# Substitutions in a minibinder against a bacterial GYD domain-containing protein

Target, a bacterial GYD domain-containing protein: MSLYFFSAKYSNAAFKGMVDTPQDREAAANKLFSAMGVKMHNIYFSISSAEIVGILEGNAENMAALEMVTMSTGTFTSIDAKEVIDSESMTAAMETANKVISAYQAPNQ

Starting minibinder: SEEERERKERILREVLEELGEERRELARRLGKEPGELVEEVLAEIRERFFAIPDALRDFSPVPPGEVDEEAVARVTAAVLIRGAFRRRLS

Here is the predicted structure of the unmutated complex.
Amino acid sequence: MSLYFFSAKYSNAAFKGMVDTPQDREAAANKLFSAMGVKMHNIYFSISSAEIVGILEGNAENMAALEMVTMSTGTFTSIDAKEVIDSESMTAAMETANKVISAYQAPNQ
Amino acid sequence: SEEERERKERILREVLEELGEERRELARRLGKEPGELVEEVLAEIRERFFAIPDALRDFSPVPPGEVDEEAVARVTAAVLIRGAFRRRLS
Repeated sequence: MSLYFFSAKYSNAAFKGMVDTPQDREAAANKLFSAMGVKMHNIYFSISSAEIVGILEGNAENMAALEMVTMSTGTFTSIDAKEVIDSESMTAAMETANKVISAYQAPNQ
Repeated sequence: SEEERERKERILREVLEELGEERRELARRLGKEPGELVEEVLAEIRERFFAIPDALRDFSPVPPGEVDEEAVARVTAAVLIRGAFRRRLS
């Protein structure tokens, strides 16, 4: 399971549909993402860029499936899903790299 | 509804037939009868397939007349079926 910084741009038709028939976008997204095996942590919206942005958690297969099925509806014109790690994981990665580099630079221990 | 459930079942089986080459190859690799694999895949994904197209409809703010719902259902079926195939290979 990995974390993704998810950013998707609504199509003009989707944005018009949101104005014409306002509804809870978080509830609808949570229902779909759960059915796709993707956990939704936090979501936000940018009106100026017509985007939904959030942190999603899932495996690569389920994330790809979610992207494909949502694109198939014409809801989004583009999706960007960047794999991310939290601060604790980043610190652990730095410590691992430090150990490897230090061990290599000290050949006679 | 019963009519919508029957439509979804038809789509699921049609897409499974369209992926028949992949299905037959997987059955050979697993040493299974083709019909046995079909029923295993259907049992694994049917509930999700019945739920996902409805969730997509609720999720998408695109006006209903502008969405080809059958095409969406077929994409969804293909994604779920291929996922089930891949899980059986690992």

None of these binders was made or assayed, so every structure and every effect on binding is a prediction.

## Ile52Val/Phe59Trp/Arg87Thr

Ile52Val/Phe59Trp/Arg87Thr makes the modelled interaction stronger than that of the starting design, and this variant becomes the parent. In binder helix 2, Trp59 keeps the backbone hydrogen bond to target Arg25 and the contacts with Ala28, Ala29, Leu32, Thr70 and Phe76, trading Phe33 for Thr75. The larger ring may fill this mostly nonpolar pocket better, though its effect is not isolated. Binder Val52 retains target Met36 but loses Ala35, and Thr87 in binder helix 3 gives up a salt bridge to target Glu61.

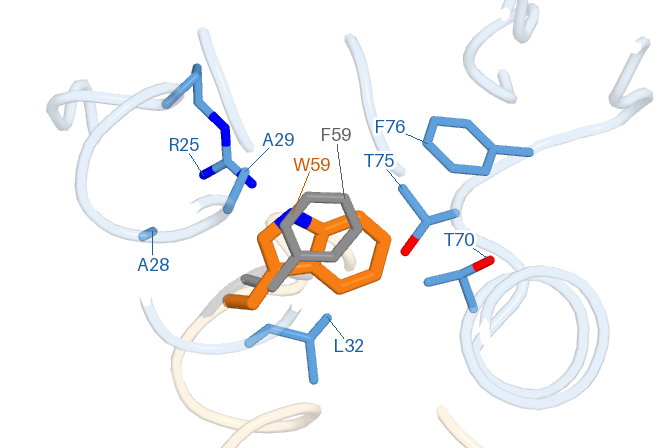
Phe59Trp, with the old side chain in gray, the new one in orange and target residues, including Arg25, Leu32, Thr75 and Phe76, in blue. Each close-up shows one of several predicted models, with close polar atoms joined by dashes; the description keeps to bonds found in a majority of the models.

## Leu56Ile/Pro61Ala/Val62Glu

With Leu56Ile/Pro61Ala/Val62Glu, the modelled interaction gets much weaker. In the parent, Leu56 of helix 2 rests against target Leu32, Val69, Thr70 and Thr73, while binder loop residues Pro61 and Val62 both meet target Ala14 and Thr75. The variant cannot be placed reliably, so its contacts are unknown. Altered branching, a looser loop or a charge at a nonpolar contact could each be responsible.

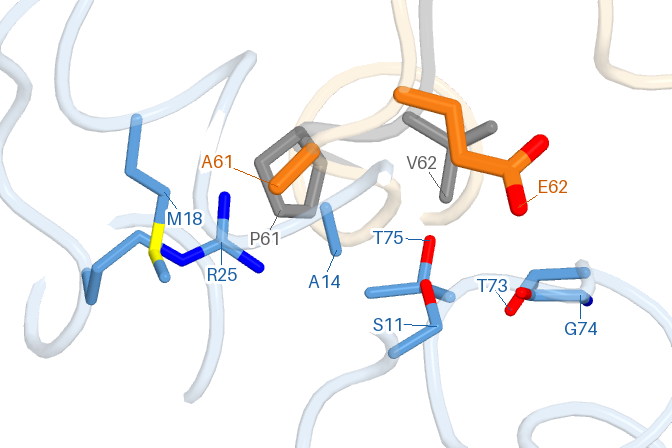
Pro61Ala and Val62Glu, with target Ala14, Met18, Arg25 and Thr75.

## Val79Ala/Gly83Ala

Val79Ala/Gly83Ala strengthens the modelled interaction and is carried forward. In binder helix 3, Ala79 keeps target Ala65 but releases Met68, and binder Ala83 settles against target Glu61, which glycine only grazed. Binder Leu80 gains target Met36, while binder Arg86 loses its salt bridge to target Glu61. The alanines may stabilize the helix and seat it better.

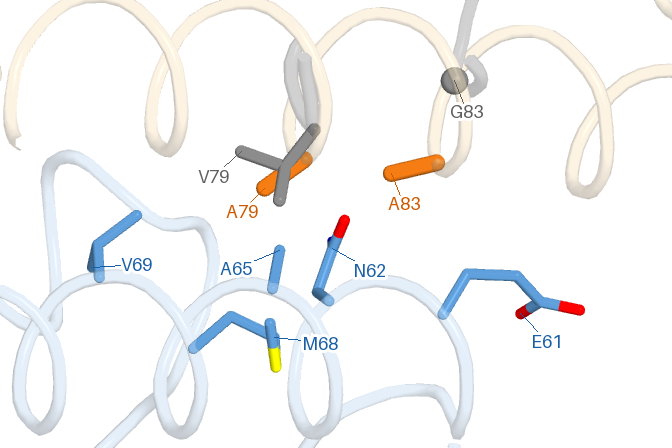
Val79Ala and Gly83Ala, with target Glu61, Ala65 and Met68.

## Glu66Lys/Val67Lys/Ala83Val

The Glu66Lys/Val67Lys/Ala83Val variant has a much weaker modelled interaction and no dependable bound arrangement. In the parent, loop residues Glu66 and Val67 only brush target Ala13 and Thr73, respectively. Valine at binder position 83 may crowd target Glu61 and suits a helix less well than alanine, but the lysines could also be at fault.

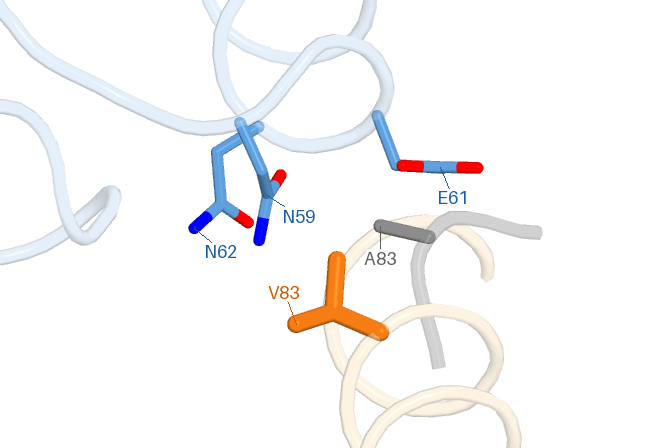
Ala83Val, with target Asn59, Glu61 and Asn62.

## Pro61Arg

Pro61Arg alone weakens the modelled interaction. The binder's loop proline lies against target Ala14, Gly17, Met18, Arg25 and Thr75. Arginine keeps only Gly17 and Met18 of these, reaching instead to target Gln23 and Thr21 and hydrogen bonding to the latter's backbone. Its charge sits near target Arg25, so repulsion and lost packing probably outweigh the new bond.

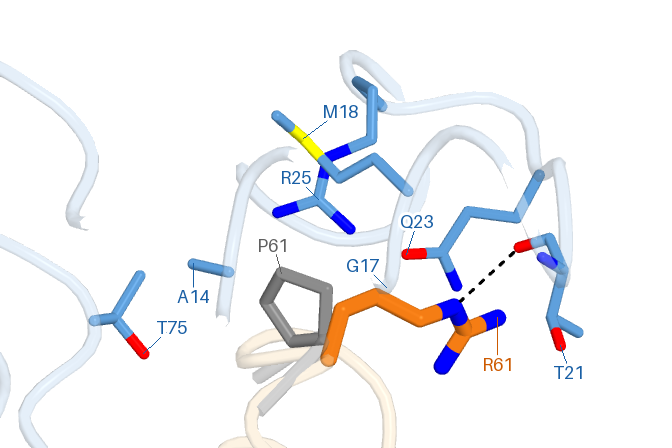
Pro61Arg, with target Gly17, Met18, Thr21, Gln23 and Arg25.

## Arg57Glu/Trp59Phe

After Arg57Glu/Trp59Phe, the modelled interaction is much weaker. Binder position 57, in helix 2, has no lasting target contact with either side chain. Phe59 retains all the tryptophan's partners and adds target Phe33, yet binder Leu56 loses target Thr70 and binder Val62 loses target Thr75. The smaller ring may support its neighbours less well, although the charge reversal could contribute too.

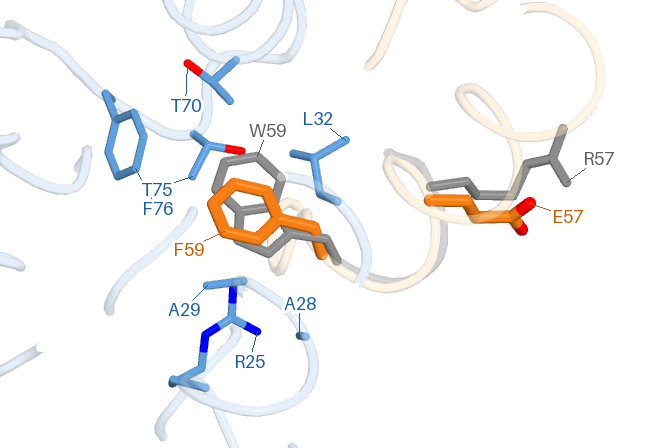
Trp59Phe and Arg57Glu, with target Arg25, Leu32, Thr70 and Phe76.

## Ala55Ile/Trp59Leu

Ala55Ile/Trp59Leu gives a weaker modelled interaction. In binder helix 2, Ile55 adds target Lys31 to the existing Leu32 contact. Binder Leu59 preserves the backbone bond to target Arg25 but otherwise meets only Ala28 and Lys31, and binder Ser60 loses its hydrogen bond to target Thr75. Vacating the aromatic ring's pocket seems the likeliest cost.

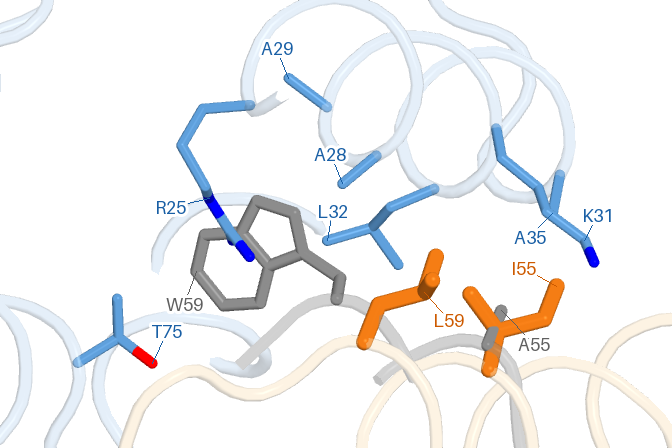
Trp59Leu and Ala55Ile, with target Arg25, Ala28, Lys31 and Leu32.

## Phe85Met

With Phe85Met, the modelled interaction gets stronger, and the variant becomes the parent. Neither side chain at this position in binder helix 3 engages the target steadily, so contacts do not explain the gain. Flexible methionine might alter the binder's own packing.

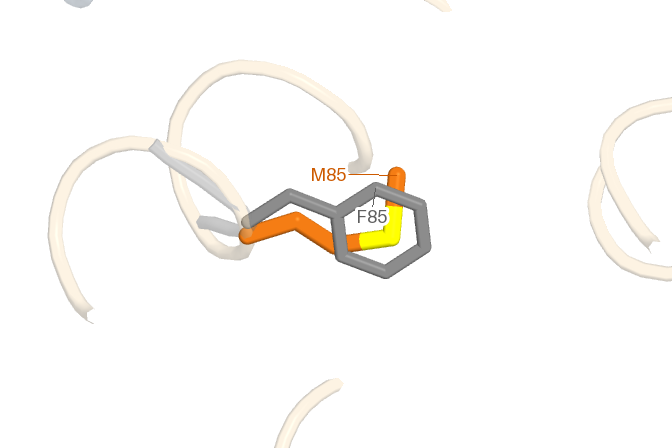
Phe85Met, with no target residue near enough to draw.

## Trp59Glu/Pro61Leu

Trp59Glu/Pro61Leu leaves the modelled interaction much weaker, and the binder's placement becomes uncertain. Glutamate offers a carboxylate where the parent's ring lies among target Ala28, Ala29, Leu32 and Phe76, probably a costly place to shed water. Leucine also removes proline's constraint on the loop beside target Met18. The two effects cannot be separated.

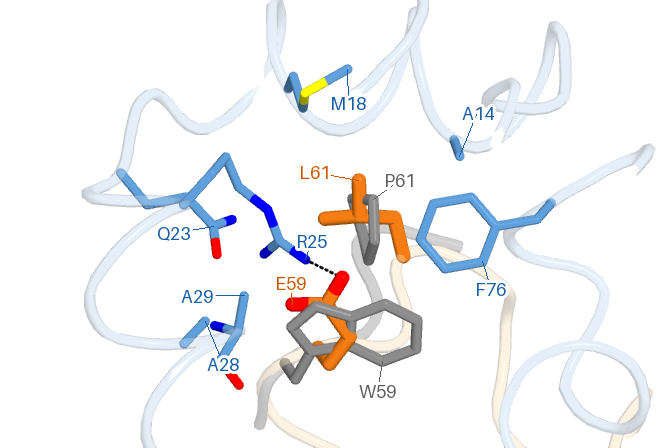
Trp59Glu and Pro61Leu, with target Met18, Arg25, Ala28 and Phe76.

## Arg48Val/Leu56Lys/Ala79Met

For Arg48Val/Leu56Lys/Ala79Met, the modelled interaction is far weaker, with no trustworthy complex to inspect. Valine cannot reproduce the side-chain hydrogen bond from Arg48, in binder helix 2, to the backbone of target Ala35. Binder Lys56 would bring a charge between target Leu32 and Val69, and binder Met79 may be too large opposite target Ala65.

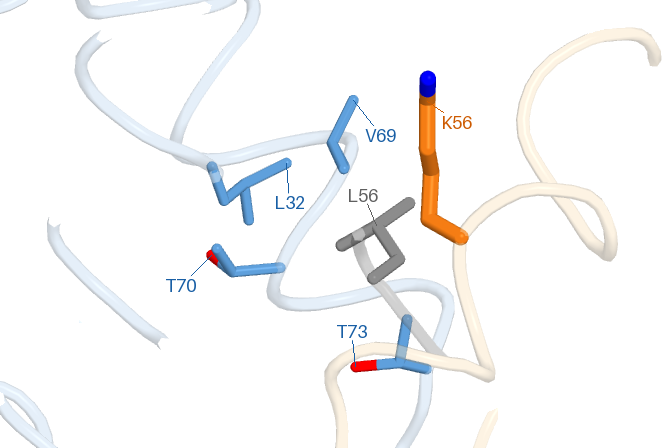
Leu56Lys, with target Leu32, Val69, Thr70 and Thr73.

## Arg24Glu

Arg24Glu leaves the modelled interaction essentially unchanged and is not kept. This position in binder helix 1 has no persistent target contact before or after, consistent with its tolerating either charge.

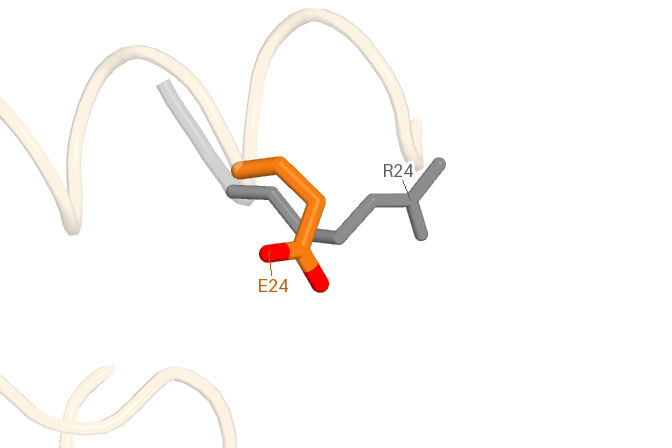
Arg24Glu, with no target residue within drawing range.

## Arg48Lys/Thr76Ile

Arg48Lys/Thr76Ile greatly weakens the modelled interaction. Binder Lys48 only skims target Ala35 and loses the hydrogen bond to its backbone, perhaps because lysine lacks arginine's reach. In binder helix 3, Ile76 meets target Val69 as threonine did. However, binder Val62 loses target Ala14 and Thr75, and binder Val72 loses target Thr73, suggesting a wider shift that either substitution could cause.

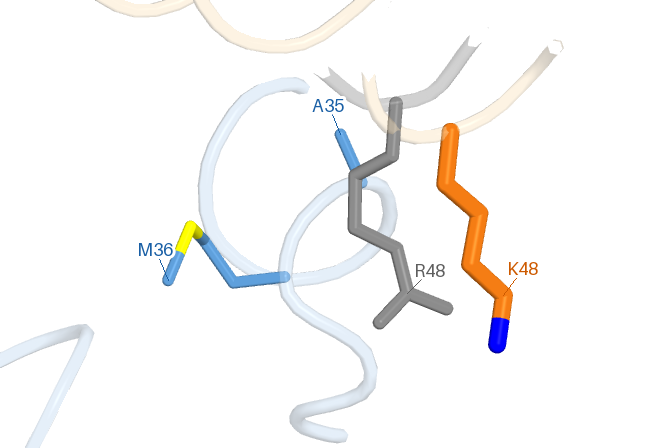
Arg48Lys, with target Ala35 and Met36.

## Glu22Pro/Val41Glu/Trp59Phe

Combining Glu22Pro/Val41Glu/Trp59Phe makes the modelled interaction much weaker. Binder positions 59, 61 and 62 all lose target Thr75, and binder Arg48 loses its bond to target Ala35. This again fits a preference for tryptophan without isolating it. Binder positions 22 and 41 make no sustained target contact, but proline in helix 1 and a new charge in helix 2 could disturb the fold.

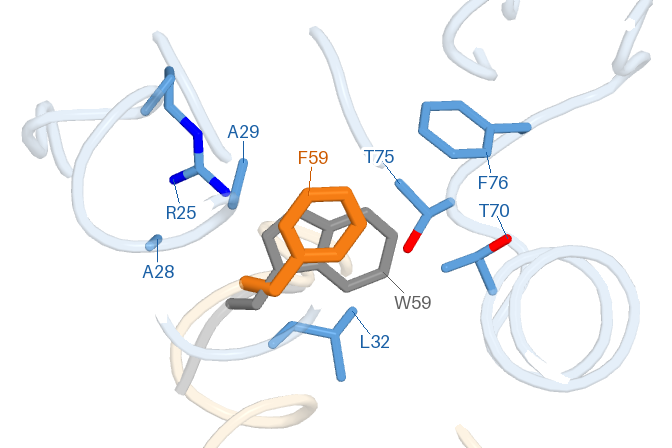
Trp59Phe, with target Arg25, Leu32, Thr75 and Phe76.

## Val52Met/Ala55Ser

Val52Met/Ala55Ser produces a far weaker modelled interaction. Binder Met52 adds target Leu32 to Ala35 and Met36, while the more polar Ser55 loses alanine's contact with that leucine. Binder Leu56 parts from target Leu32 and Val69, and the hydrogen bond from binder Arg48 disappears. The longer methionine may displace helix 2, and new contacts from binder Pro53 and Trp59 apparently do not compensate.

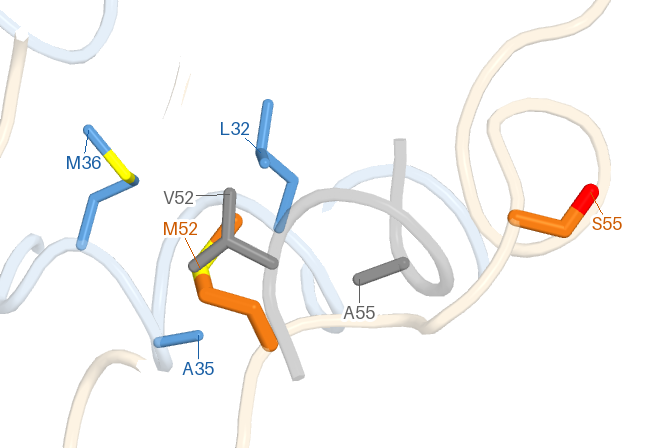
Val52Met and Ala55Ser, with target Leu32, Ala35 and Met36.

## Arg13Met/Gly20Glu

Under Arg13Met/Gly20Glu, the modelled interaction gets stronger, and both substitutions join the parent. Both lie in binder helix 1, without stable target contacts before or after, so the interface offers no explanation. Replacing glycine with helix-favouring glutamate might steady the fold.

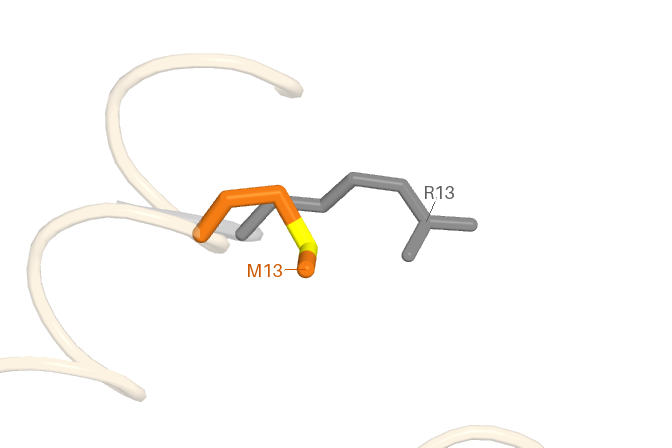
Arg13Met, with no target residue close enough to show.

## Val62His/Leu80His

Val62His/Leu80His sharply weakens the modelled interaction. In the binder loop, His62 keeps target Ala14 but exchanges Thr75 for Ala13. In binder helix 3, His80 stays against target Met36 and adds a hydrogen bond to its backbone. Meanwhile, binder Val52 and Leu56 lose target Met36 and Val69, respectively, and binder Arg48 loses its hydrogen bond. The polar rings may unsettle nonpolar packing, despite a new salt bridge between binder Asp58 and target Lys31.

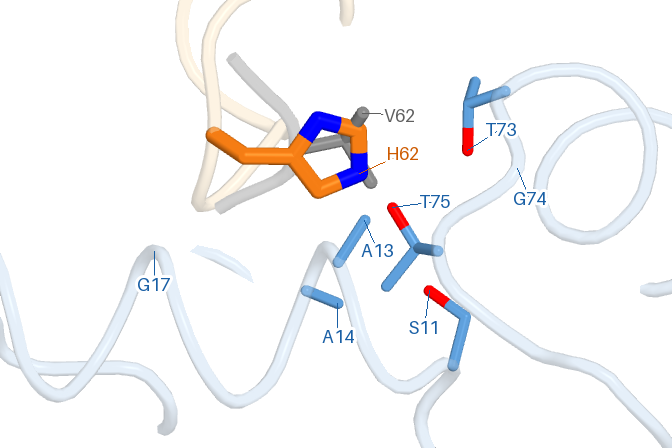
Val62His, with target Ala13, Ala14 and Thr75.

## Ser60Ala/Ala83Glu

With Ser60Ala/Ala83Glu, the modelled interaction gets weaker. Binder loop residue Ala60 touches target Thr73 but lacks the hydroxyl that bonded to Thr75, and binder Trp59 and Pro61 also lose that threonine. Binder Glu83 moves from target Glu61 to a hydrogen bond with Asn62, possibly avoiding a like charge. The losses around target Thr75 may outweigh the new polar contacts, including those from binder Asp58 to target Arg25 and Lys31.

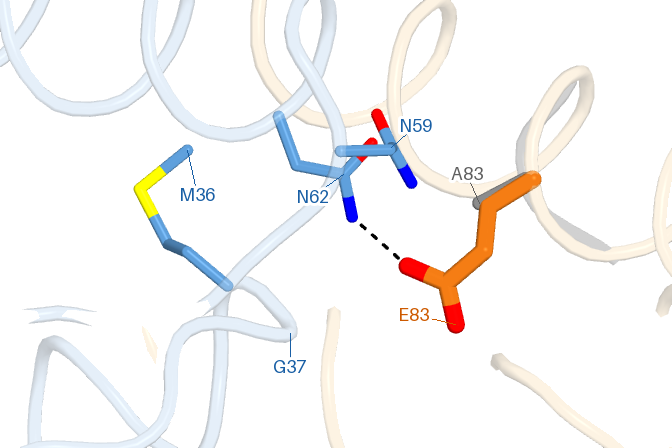
Ala83Glu, with the old binder laid onto the new pose beside target Met36, Asn59 and Asn62.

## Val62Ala/Val75Met

Val62Ala/Val75Met makes the modelled interaction much weaker, and no credible binding geometry emerges. Alanine may be too short to preserve the loop's contacts with target Ala14 and Thr75. In binder helix 3, methionine may overfill the space Val75 occupies against target Met68 and Ser72.

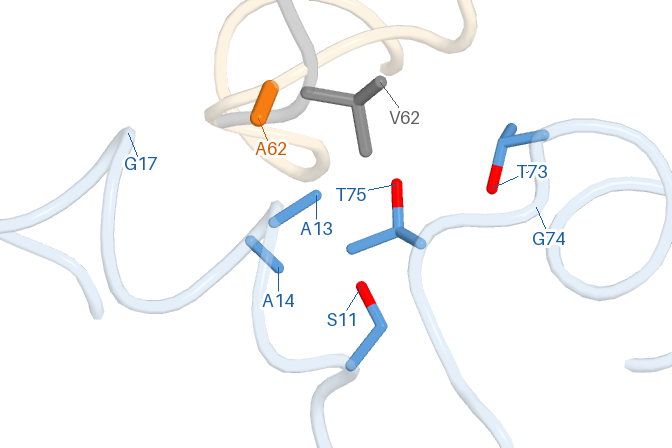
Val62Ala, with target Ala13, Ala14 and Thr75.

## The final design and what the target wants

The best design carries Arg13Met/Gly20Glu/Ile52Val/Phe59Trp/Val79Ala/Gly83Ala/Phe85Met/Arg87Thr. Its modelled interaction is much stronger than the starting design's, and its interface is predicted with confidence.

Final sequence: SEEERERKERILMEVLEELEEERRELARRLGKEPGELVEEVLAEIRERFFAVPDALRDWSPVPPGEVDEEAVARVTAAALIRAAMRTRLS

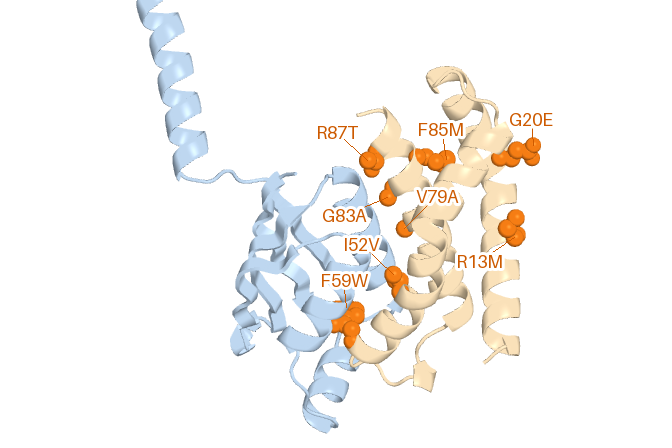
The final complex, with the target in pale blue, the binder in pale orange and side chains that differ from the start as orange spheres.

The predictions favour a nonpolar centre on binder helix 2: Trp59 among target Ala28, Ala29, Leu32, Thr70, Thr75 and Phe76, and binder Leu56 against target Leu32, Val69, Thr70 and Thr73. The binder's compact Val52 and Ala55 flank this centre, and its Arg48 bonds to the backbone of target Ala35.

In the binder loop, they favour Ser60 for its hydrogen bond to target Thr75, with binder Pro61 and Val62 covering target Ala14 and Thr75. Along binder helix 3, they favour modest, uncharged side chains: Val72, Val75, Thr76 and Leu80, with alanines at 79 and 83 facing target Ala65 and Glu61. Salt bridges to target Glu61 appear dispensable, and substitutions outside the interface can help, as Phe85Met shows.

The clearest thing to avoid is arginine at binder position 61, beside target Arg25. Other warnings are less certain because they come from combined substitutions: smaller residues at binder position 59, charges at 56, 59 or 62, added bulk at 52, 75, 79 or 83, and loss of the hydrogen bonds from Arg48 or Ser60. In these predictions, a new polar contact does not make up for disturbed packing.